# Editing a minibinder against a Microbacterium LGFP repeat-containing protein

Target, possibly one domain of the Microbacterium protein: SAGPYRANYLAAGGPSGPWGWPTGAAACRLAGGGCTMSFQAGVVAWSTATGSVLIPQILATEWTRRGATDSALGYPTAPATVSGTVTTQRFQNGTLAYDASTKTYS

Starting binder, 69 residues: MSKEIRELVNFIKEKAGVMPYSELRREINKMLEKIVEKAGLSDDEFMDLVKDARDLVQKKRKEAAKKKQ

Structure prediction before any mutation:
Amino acid sequence: SAGPYRANYLAAGGPSGPWGWPTGAAACRLAGGGCTMSFQAGVVAWSTATGSVLIPQILATEWTRRGATDSALGYPTAPATVSGTVTTQRFQNGTLAYDASTKTYS
Amino acid sequence: MSKEIRELVNFIKEKAGVMPYSELRREINKMLEKIVEKAGLSDDEFMDLVKDARDLVQKKRKEAAKKKQ
């Protein structure tokens, strides 16, 4: 019985992979019917529409401040990317970016 | 407790304090894959096992670090 994390965590490399060790419990009563779970590298968010997607900790902090799965952004839909000093990630309803040079979110 | 889970626990007890961390994590991942294949764990049971493994690894590596002081 595959749940949202077992198969995806192992496929991503498990403890040796980019998520690292889990650091919190899964929370699955969130808006949109999905789940989040904290790992060393950030927060993994899952829904049936989006699958499991890692939000790197620097973006996860701001996403959580905005309301996480209840935020206007919703669930992440693609891996984060880095261009120069800017880390950007697509979500269901927009993007979230962090610029390390200015230490600002957009 | 399945045989595969006992093997994981014993492996961590024996190796976590002496094996390089990257190699340790790769071996644990292989053992977790075998457990999933053989044991039929629910998602919650699997993630609890991973957390238990994390805690045991941390414990054994802290113990090993203290012995070297």

The target's site spans helical Tyr5, Arg6, Tyr9 and Leu10, loop residues from Gly13 to Ala25, and Met37, Phe39 and Gln40. The binder faces it with helices 2 and 3 and their connecting loop. No binding measurements enter this document; every structure and effect is predicted.

## Candidate 1

Provided L32F, A53W and V57I are present, the binder's predicted hold loosens relative to the starting design. In helix 2, Phe32 extends leucine's contact with target Pro15 to Leu10 and Trp21. In helix 3, Ile57 reaches target Trp21, but Trp53 loses it, as does binder Ile28. The added bulk may disturb neighboring packing.

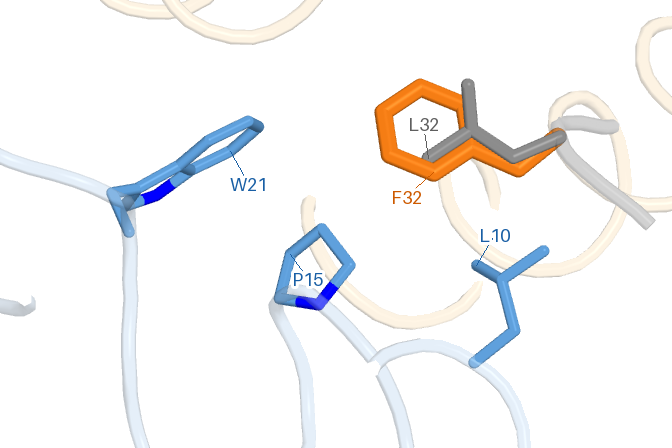
L32F near target Leu10, Pro15 and Trp21, with the old side chain gray, the new one orange and target residues blue. Dashes in these pictures mark polar contacts in a single prediction; the discussion ignores those that don't recur across predictions.

## Candidate 2

R25L, D43K and M47L are likely a large setback. Leu25 adds target Trp21, but Lys43 abandons target Gly3 and Arg6, possibly through charge repulsion. Where binder Met47 touches target Tyr5, Tyr9, Pro22, Met37 and Phe39, the shorter leucine keeps only Met37.

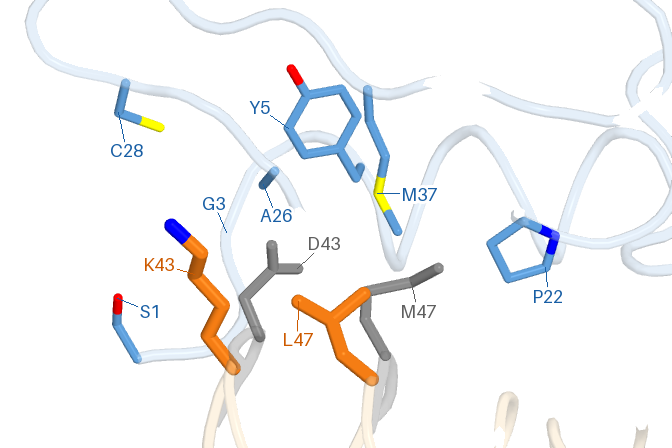
D43K and M47L near target Gly3, Tyr5, Pro22 and Met37.

## Candidate 3

As long as I28E, L32M and F46V are included, the binder is predicted to fall far behind the starting design. It finds no reliable placement. Binder Ile28, Leu32 and Phe46 originally cover target Trp21, Pro15, Arg6 and Leu10, and introducing charge while shrinking the aromatic plausibly undermines that largely nonpolar packing.

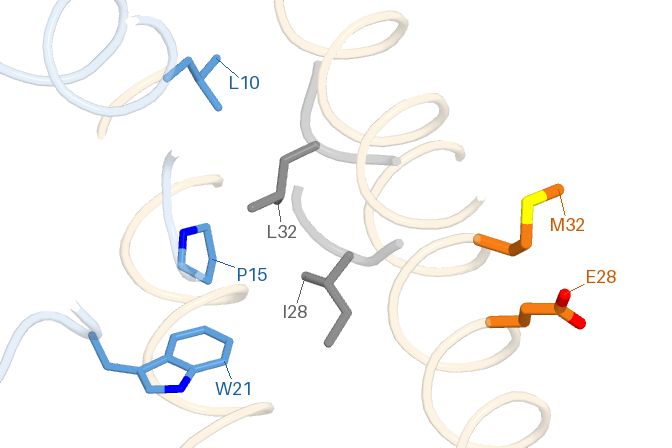
L32M and I28E laid onto the earlier pose, near target Leu10, Pro15 and Trp21.

## Candidate 4

The R25E, V36A and A53Y mutant looks like a big step backward in prediction, and its placement is uncertain. The edits reverse a charge beside target Pro15 and Ser16, trim a side chain against Arg6 and Leu10, and add bulk beside Trp21. Any could be responsible.

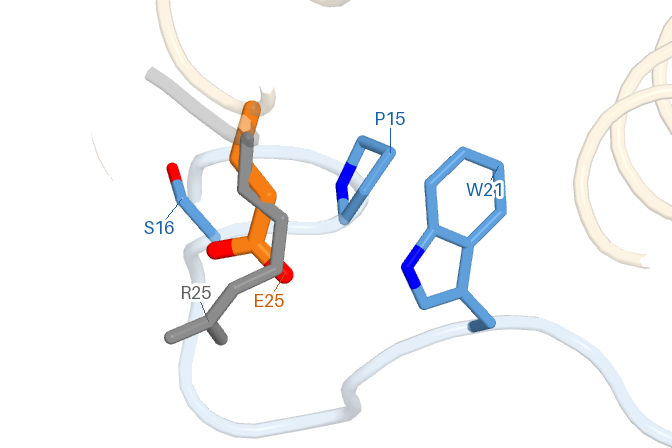
R25E near target Pro15, Ser16 and Trp21.

## Candidate 5

With E33K and F46W present, the predicted hold loosens sharply. Lys33 still touches target Leu10, and Trp46 adds Tyr9 to phenylalanine's contacts with Arg6 and Leu10. Binder Val36 loses target Arg6 and binder Met47 loses target Tyr5, but these shifts hardly explain so large a drop.

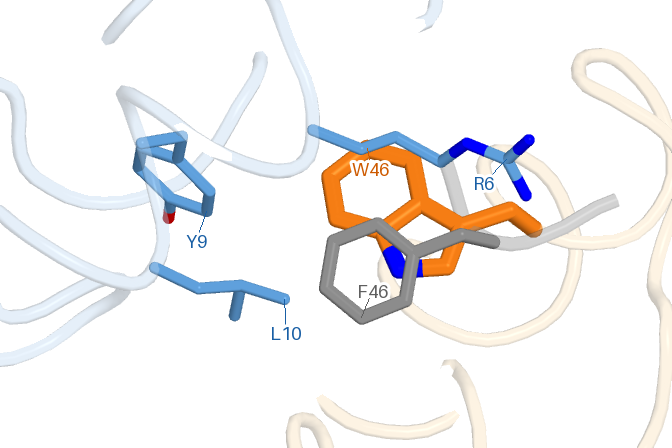
F46W near target Arg6, Tyr9 and Leu10.

## Candidate 6

R25K and N29S are likely an improvement. Lys25 preserves arginine's packing against target Pro15 and Ser16. Binder Asn29 merely rests on Pro15, whereas Ser29 hydrogen bonds to the target's Gly13 and Ser16 backbone and Ser16 side chain. A small hydroxyl seems suited to this loop, though neither edit is tested alone. Both carry forward into the best design so far.

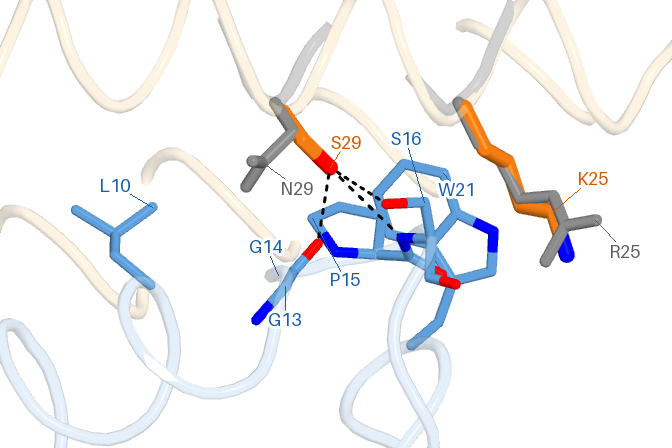
N29S and R25K near target Gly13, Pro15 and Ser16.

## Candidate 7

As long as V50M and R54H are included, the binder is expected to underperform the best design so far. In helix 3, Met50 adds target Pro15 to valine's contacts. His54 stays on target Trp21 but loses arginine's hydrogen bond to the Pro22 backbone, perhaps for lack of reach. Binder Ser29 also loses its bonds to target Ser16.

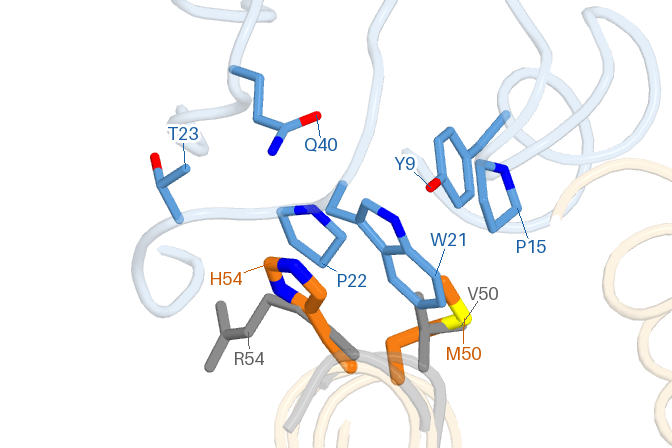
V50M and R54H near target Tyr9, Pro15, Trp21 and Pro22.

## Candidate 8

The L41K, D43E and K51R mutant looks like a wash in prediction and is not kept. The binder's loop position 41 bonds to target Arg6 through its backbone, which lysine preserves. Glu43 retains aspartate's charge and its bonds to the target's Tyr5 and Arg6 backbone. Arg51 adds a bond to the backbone of target Gly24, with no net benefit.

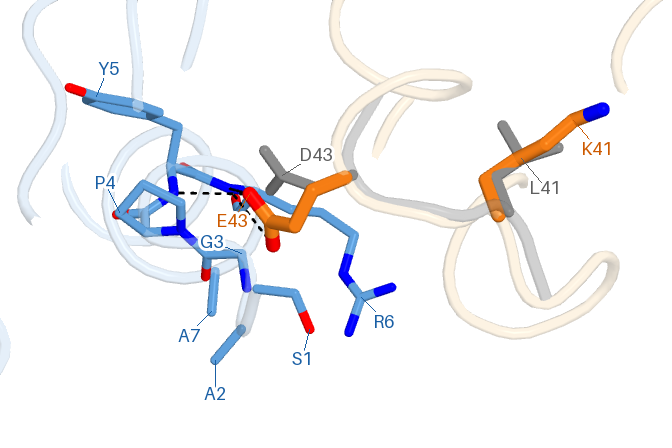
D43E and L41K near target Gly3, Tyr5 and Arg6.

## Candidate 9

Provided E33V, V36Q and D43R are present, the modelled hold weakens greatly. Val33 only grazes target Leu10, while Gln36 keeps valine's contacts. Arg43 loses aspartate's hydrogen bonds to the target's Tyr5 and Arg6 backbone. As with lysine, a positive charge seems ill suited to this spot beside Arg6.

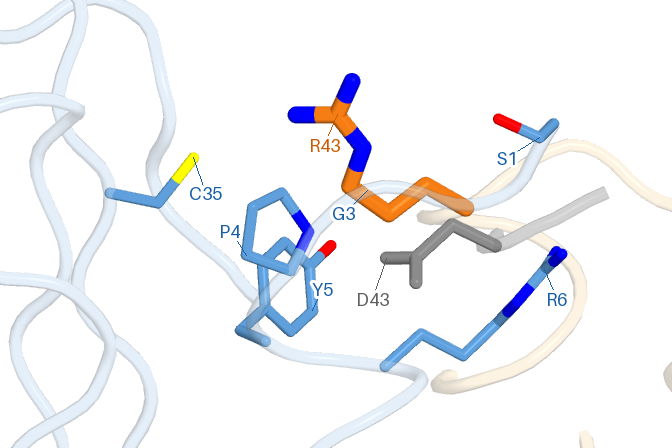
D43R near target Gly3, Tyr5 and Arg6.

## Candidate 10

S29N, K51F and K68R are likely a wash, and none is kept. Asn29 trades serine's hydrogen bonds for packing on target Gly13 and Pro15. Phe51 spreads beyond lysine's contact with target Pro22 to Thr23, Gly24 and Met37, which may offset that loss. Binder position 68 stays out of the interface.

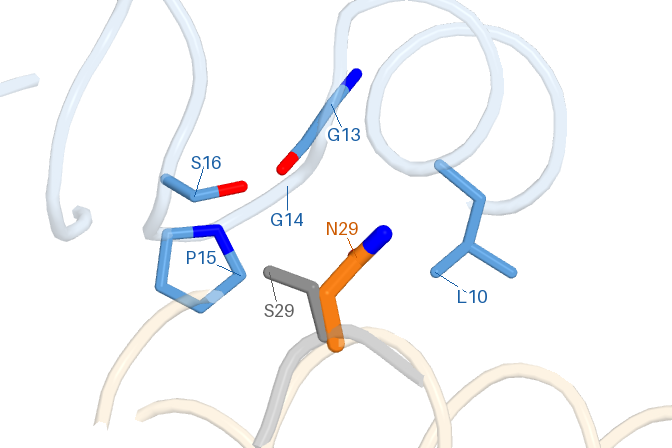
S29N near target Gly13, Pro15 and Ser16.

## Candidate 11

With S29W and R54I included, the binder is predicted to trail the best design so far badly. No dependable complex emerges. The edits remove the side chains that bond to target Gly13, Ser16 and Pro22, and tryptophan may be too large for serine's place.

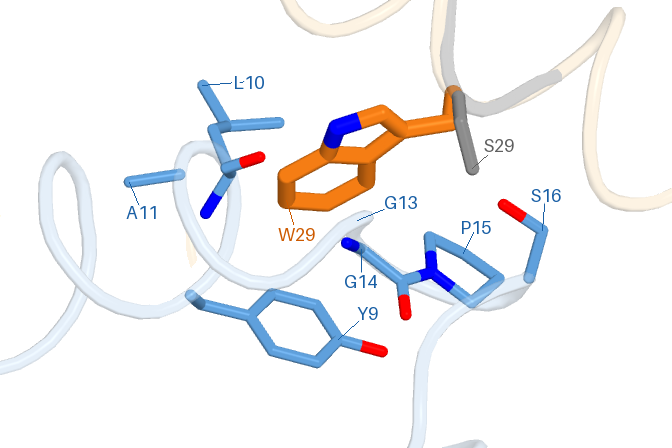
S29W laid onto the earlier pose, near target Gly13, Pro15 and Ser16.

## Candidate 12

The K25M, I28V and R54E mutant looks like a major step backward in prediction. Met25 adds target Trp21, but the shorter Val28 only brushes that ring, where isoleucine packs against it. Glu54 loses the bond to target Pro22, probably because a carboxylate cannot donate a hydrogen bond to a backbone carbonyl.

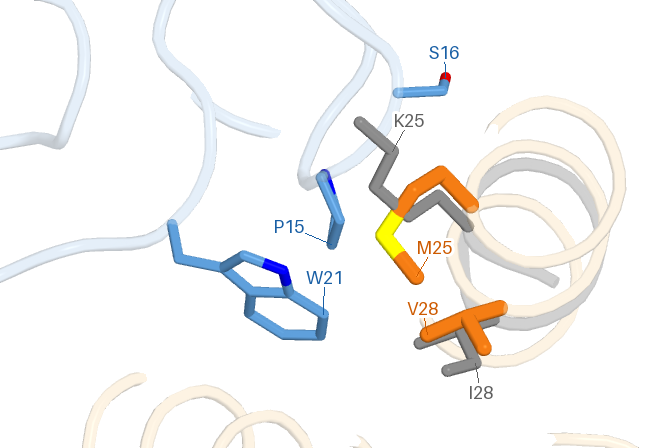
K25M and I28V near target Pro15, Ser16 and Trp21.

## Candidate 13

Provided S29Q and V50Y are present, the predicted hold slackens severely, leaving the binder's position in doubt. Both edits enlarge side chains already close to the target: serine against the Gly13 to Ser16 loop, and valine against Tyr9, Trp21 and Pro22. Crowding is a plausible cause.

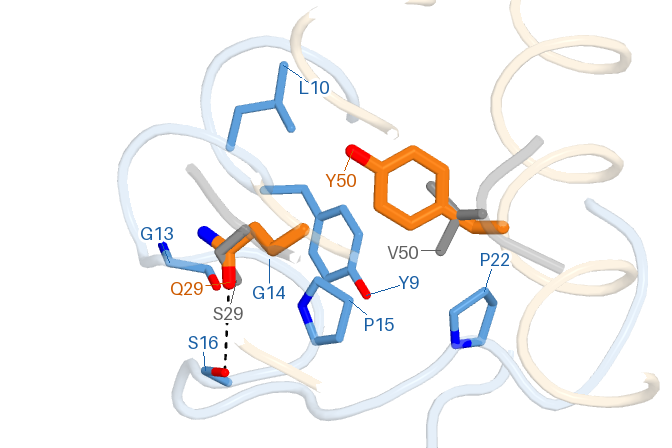
V50Y and S29Q near target Tyr9, Gly13, Ser16 and Pro22.

## Candidate 14

L32W and R54I are likely a serious setback. The model cannot place this binder convincingly. Tryptophan may overfill leucine's space on target Pro15, and isoleucine cannot replace arginine's bond to target Pro22. Candidate 11 shares R54I and fares similarly, though neither isolates it.

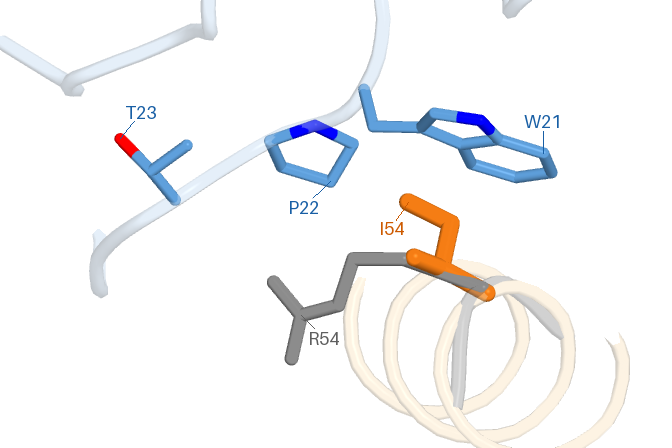
R54I laid onto the earlier pose, near target Trp21, Pro22 and Thr23.

## Candidate 15

As long as F46W, M47W and Q58F are included, the binder is predicted to outbind the best design so far. In helix 3, Trp46 adds target Tyr9, while Trp47 keeps methionine's partners and adds target Arg6. Phe58 reaches target Trp21, where glutamine makes no lasting contact, and binder Asp43 forms a salt bridge with target Arg6.

Broad rings seem to suit this aromatic-rich surface. F46W also appears in candidate 5, so that drop may reflect E33K or the different background. All three edits carry forward.

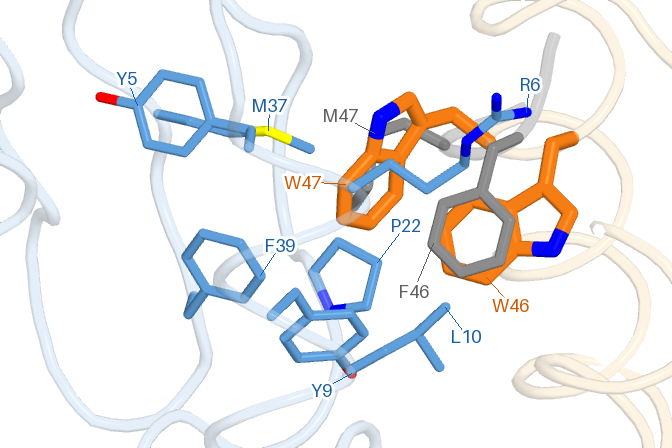
M47W and F46W near target Tyr5, Arg6, Tyr9, Leu10, Met37 and Phe39.

## Candidate 16

The V36S and K51F mutant looks like an improvement in prediction. Ser36 only skims target Arg6, where valine packs, and Phe51 extends lysine's contact from target Pro22 to Gly24. A flat ring may lie well against this loop, but K51F is also part of the neutral candidate 10 and cannot take sole credit. Both edits join the best design so far.

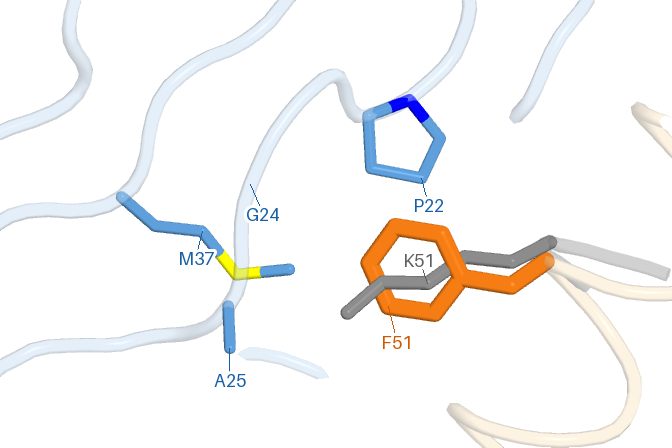
K51F near target Pro22, Gly24 and Ala25.

## Candidate 17

Provided L41H, D43E and R54D are present, the binder's computed hold loosens. His41 preserves the backbone bond to target Arg6, and Glu43 keeps the salt bridge. Asp54 loses the bond to target Pro22, while binder Val57 and Phe58 leave target Trp21. The contacts therefore point toward position 54.

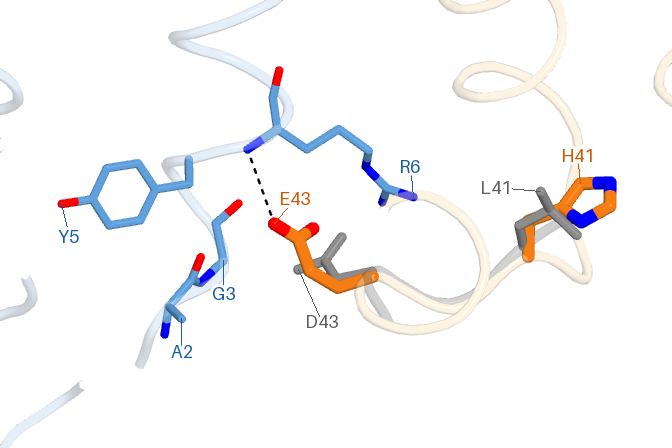
D43E and L41H near target Gly3, Tyr5 and Arg6.

## Candidate 18

R54W and F58A are likely a setback. Trp54 stays on target Trp21 and reaches Thr23 and Gln40, but gives up the Pro22 hydrogen bond. Binder positions 57 and 58 both lose target Trp21. The new packing apparently does not cover these losses.

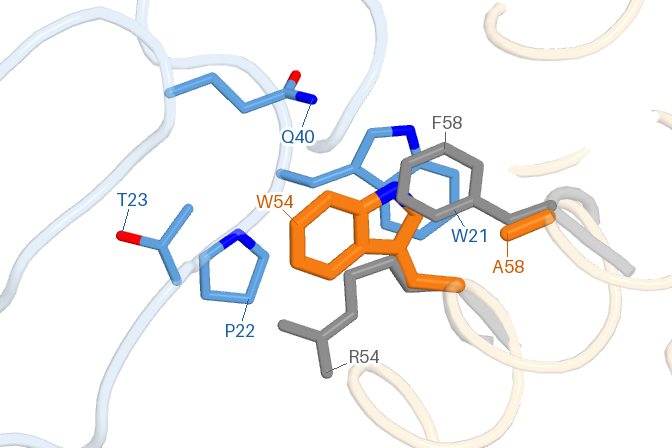
R54W and F58A near target Trp21, Pro22, Thr23 and Gln40.

## Candidate 19

With K25Q, S42Q and F51M included, the binder is expected to underperform the best design so far. Gln25 keeps lysine's contacts and adds a hydrogen bond to target Trp21. Gln42, in the binder's loop, remains marginal, and Met51 touches target Pro22 and Gly24 as phenylalanine does. These contacts do not explain the decline.

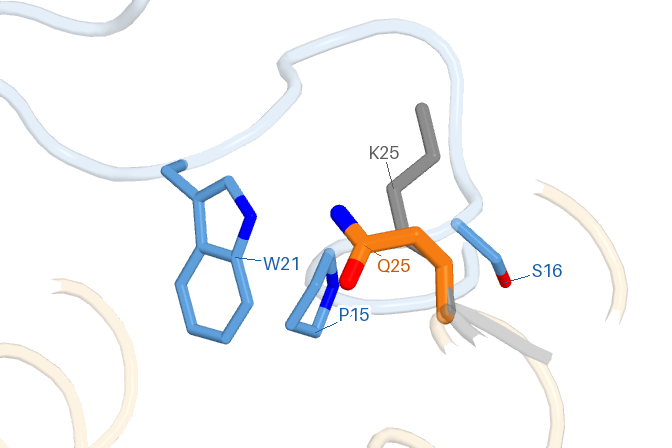
K25Q near target Pro15, Ser16 and Trp21.

## What this target wants from a binder

Candidate 16 is the best overall, with a confidently modelled interface and a predicted standing far above the start. It carries R25K, N29S, V36S, F46W, M47W, K51F and Q58F.

Final binder: MSKEIRELVNFIKEKAGVMPYSELKREISKMLEKISEKAGLSDDEWWDLVFDARDLVFKKRKEAAKKKQ

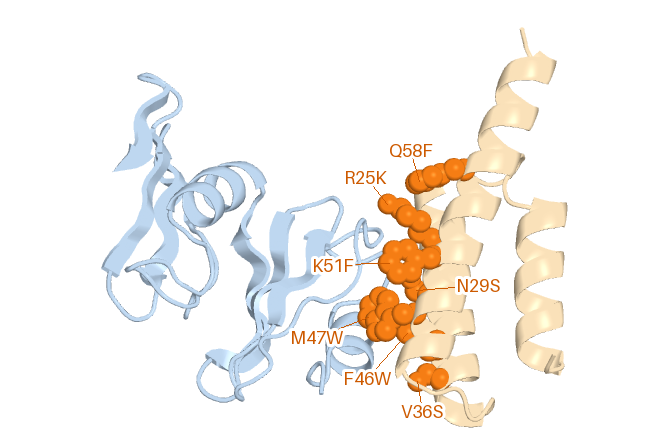
The final complex, with the target pale blue, the binder pale orange and side chains that differ from the start as orange spheres.

Because edits always come in groups, preferences at single positions are inferences. On binder helix 3, the predictions favor broad aromatics: Trp46 and Trp47 over the target's helix and Met37 and Phe39, Phe51 on target Pro22 and Gly24, and Phe58 on target Trp21. Binder Tyr21, Ile28, Val50, Arg54 and Val57 also surround that tryptophan, while binder Leu32 covers target Pro15.

The favored polar contacts are a long hydrogen bond donor, binder Arg54, for the target's Pro22 backbone, an acid at binder position 43 for target Arg6, and a small hydroxyl at binder position 29 for target Gly13 and Ser16. Binder position 25 does best with a basic side chain. Position 41 works through its backbone, and position 36 tolerates serine.

The predictions argue against positive charge at binder position 43, shortening Ile28 or the side chain at 47, and adding much bulk at 29, 32, 50 or 53. Every candidate that replaces binder Arg54 or Glu33 falls behind, although Glu33 ends without a clear target contact.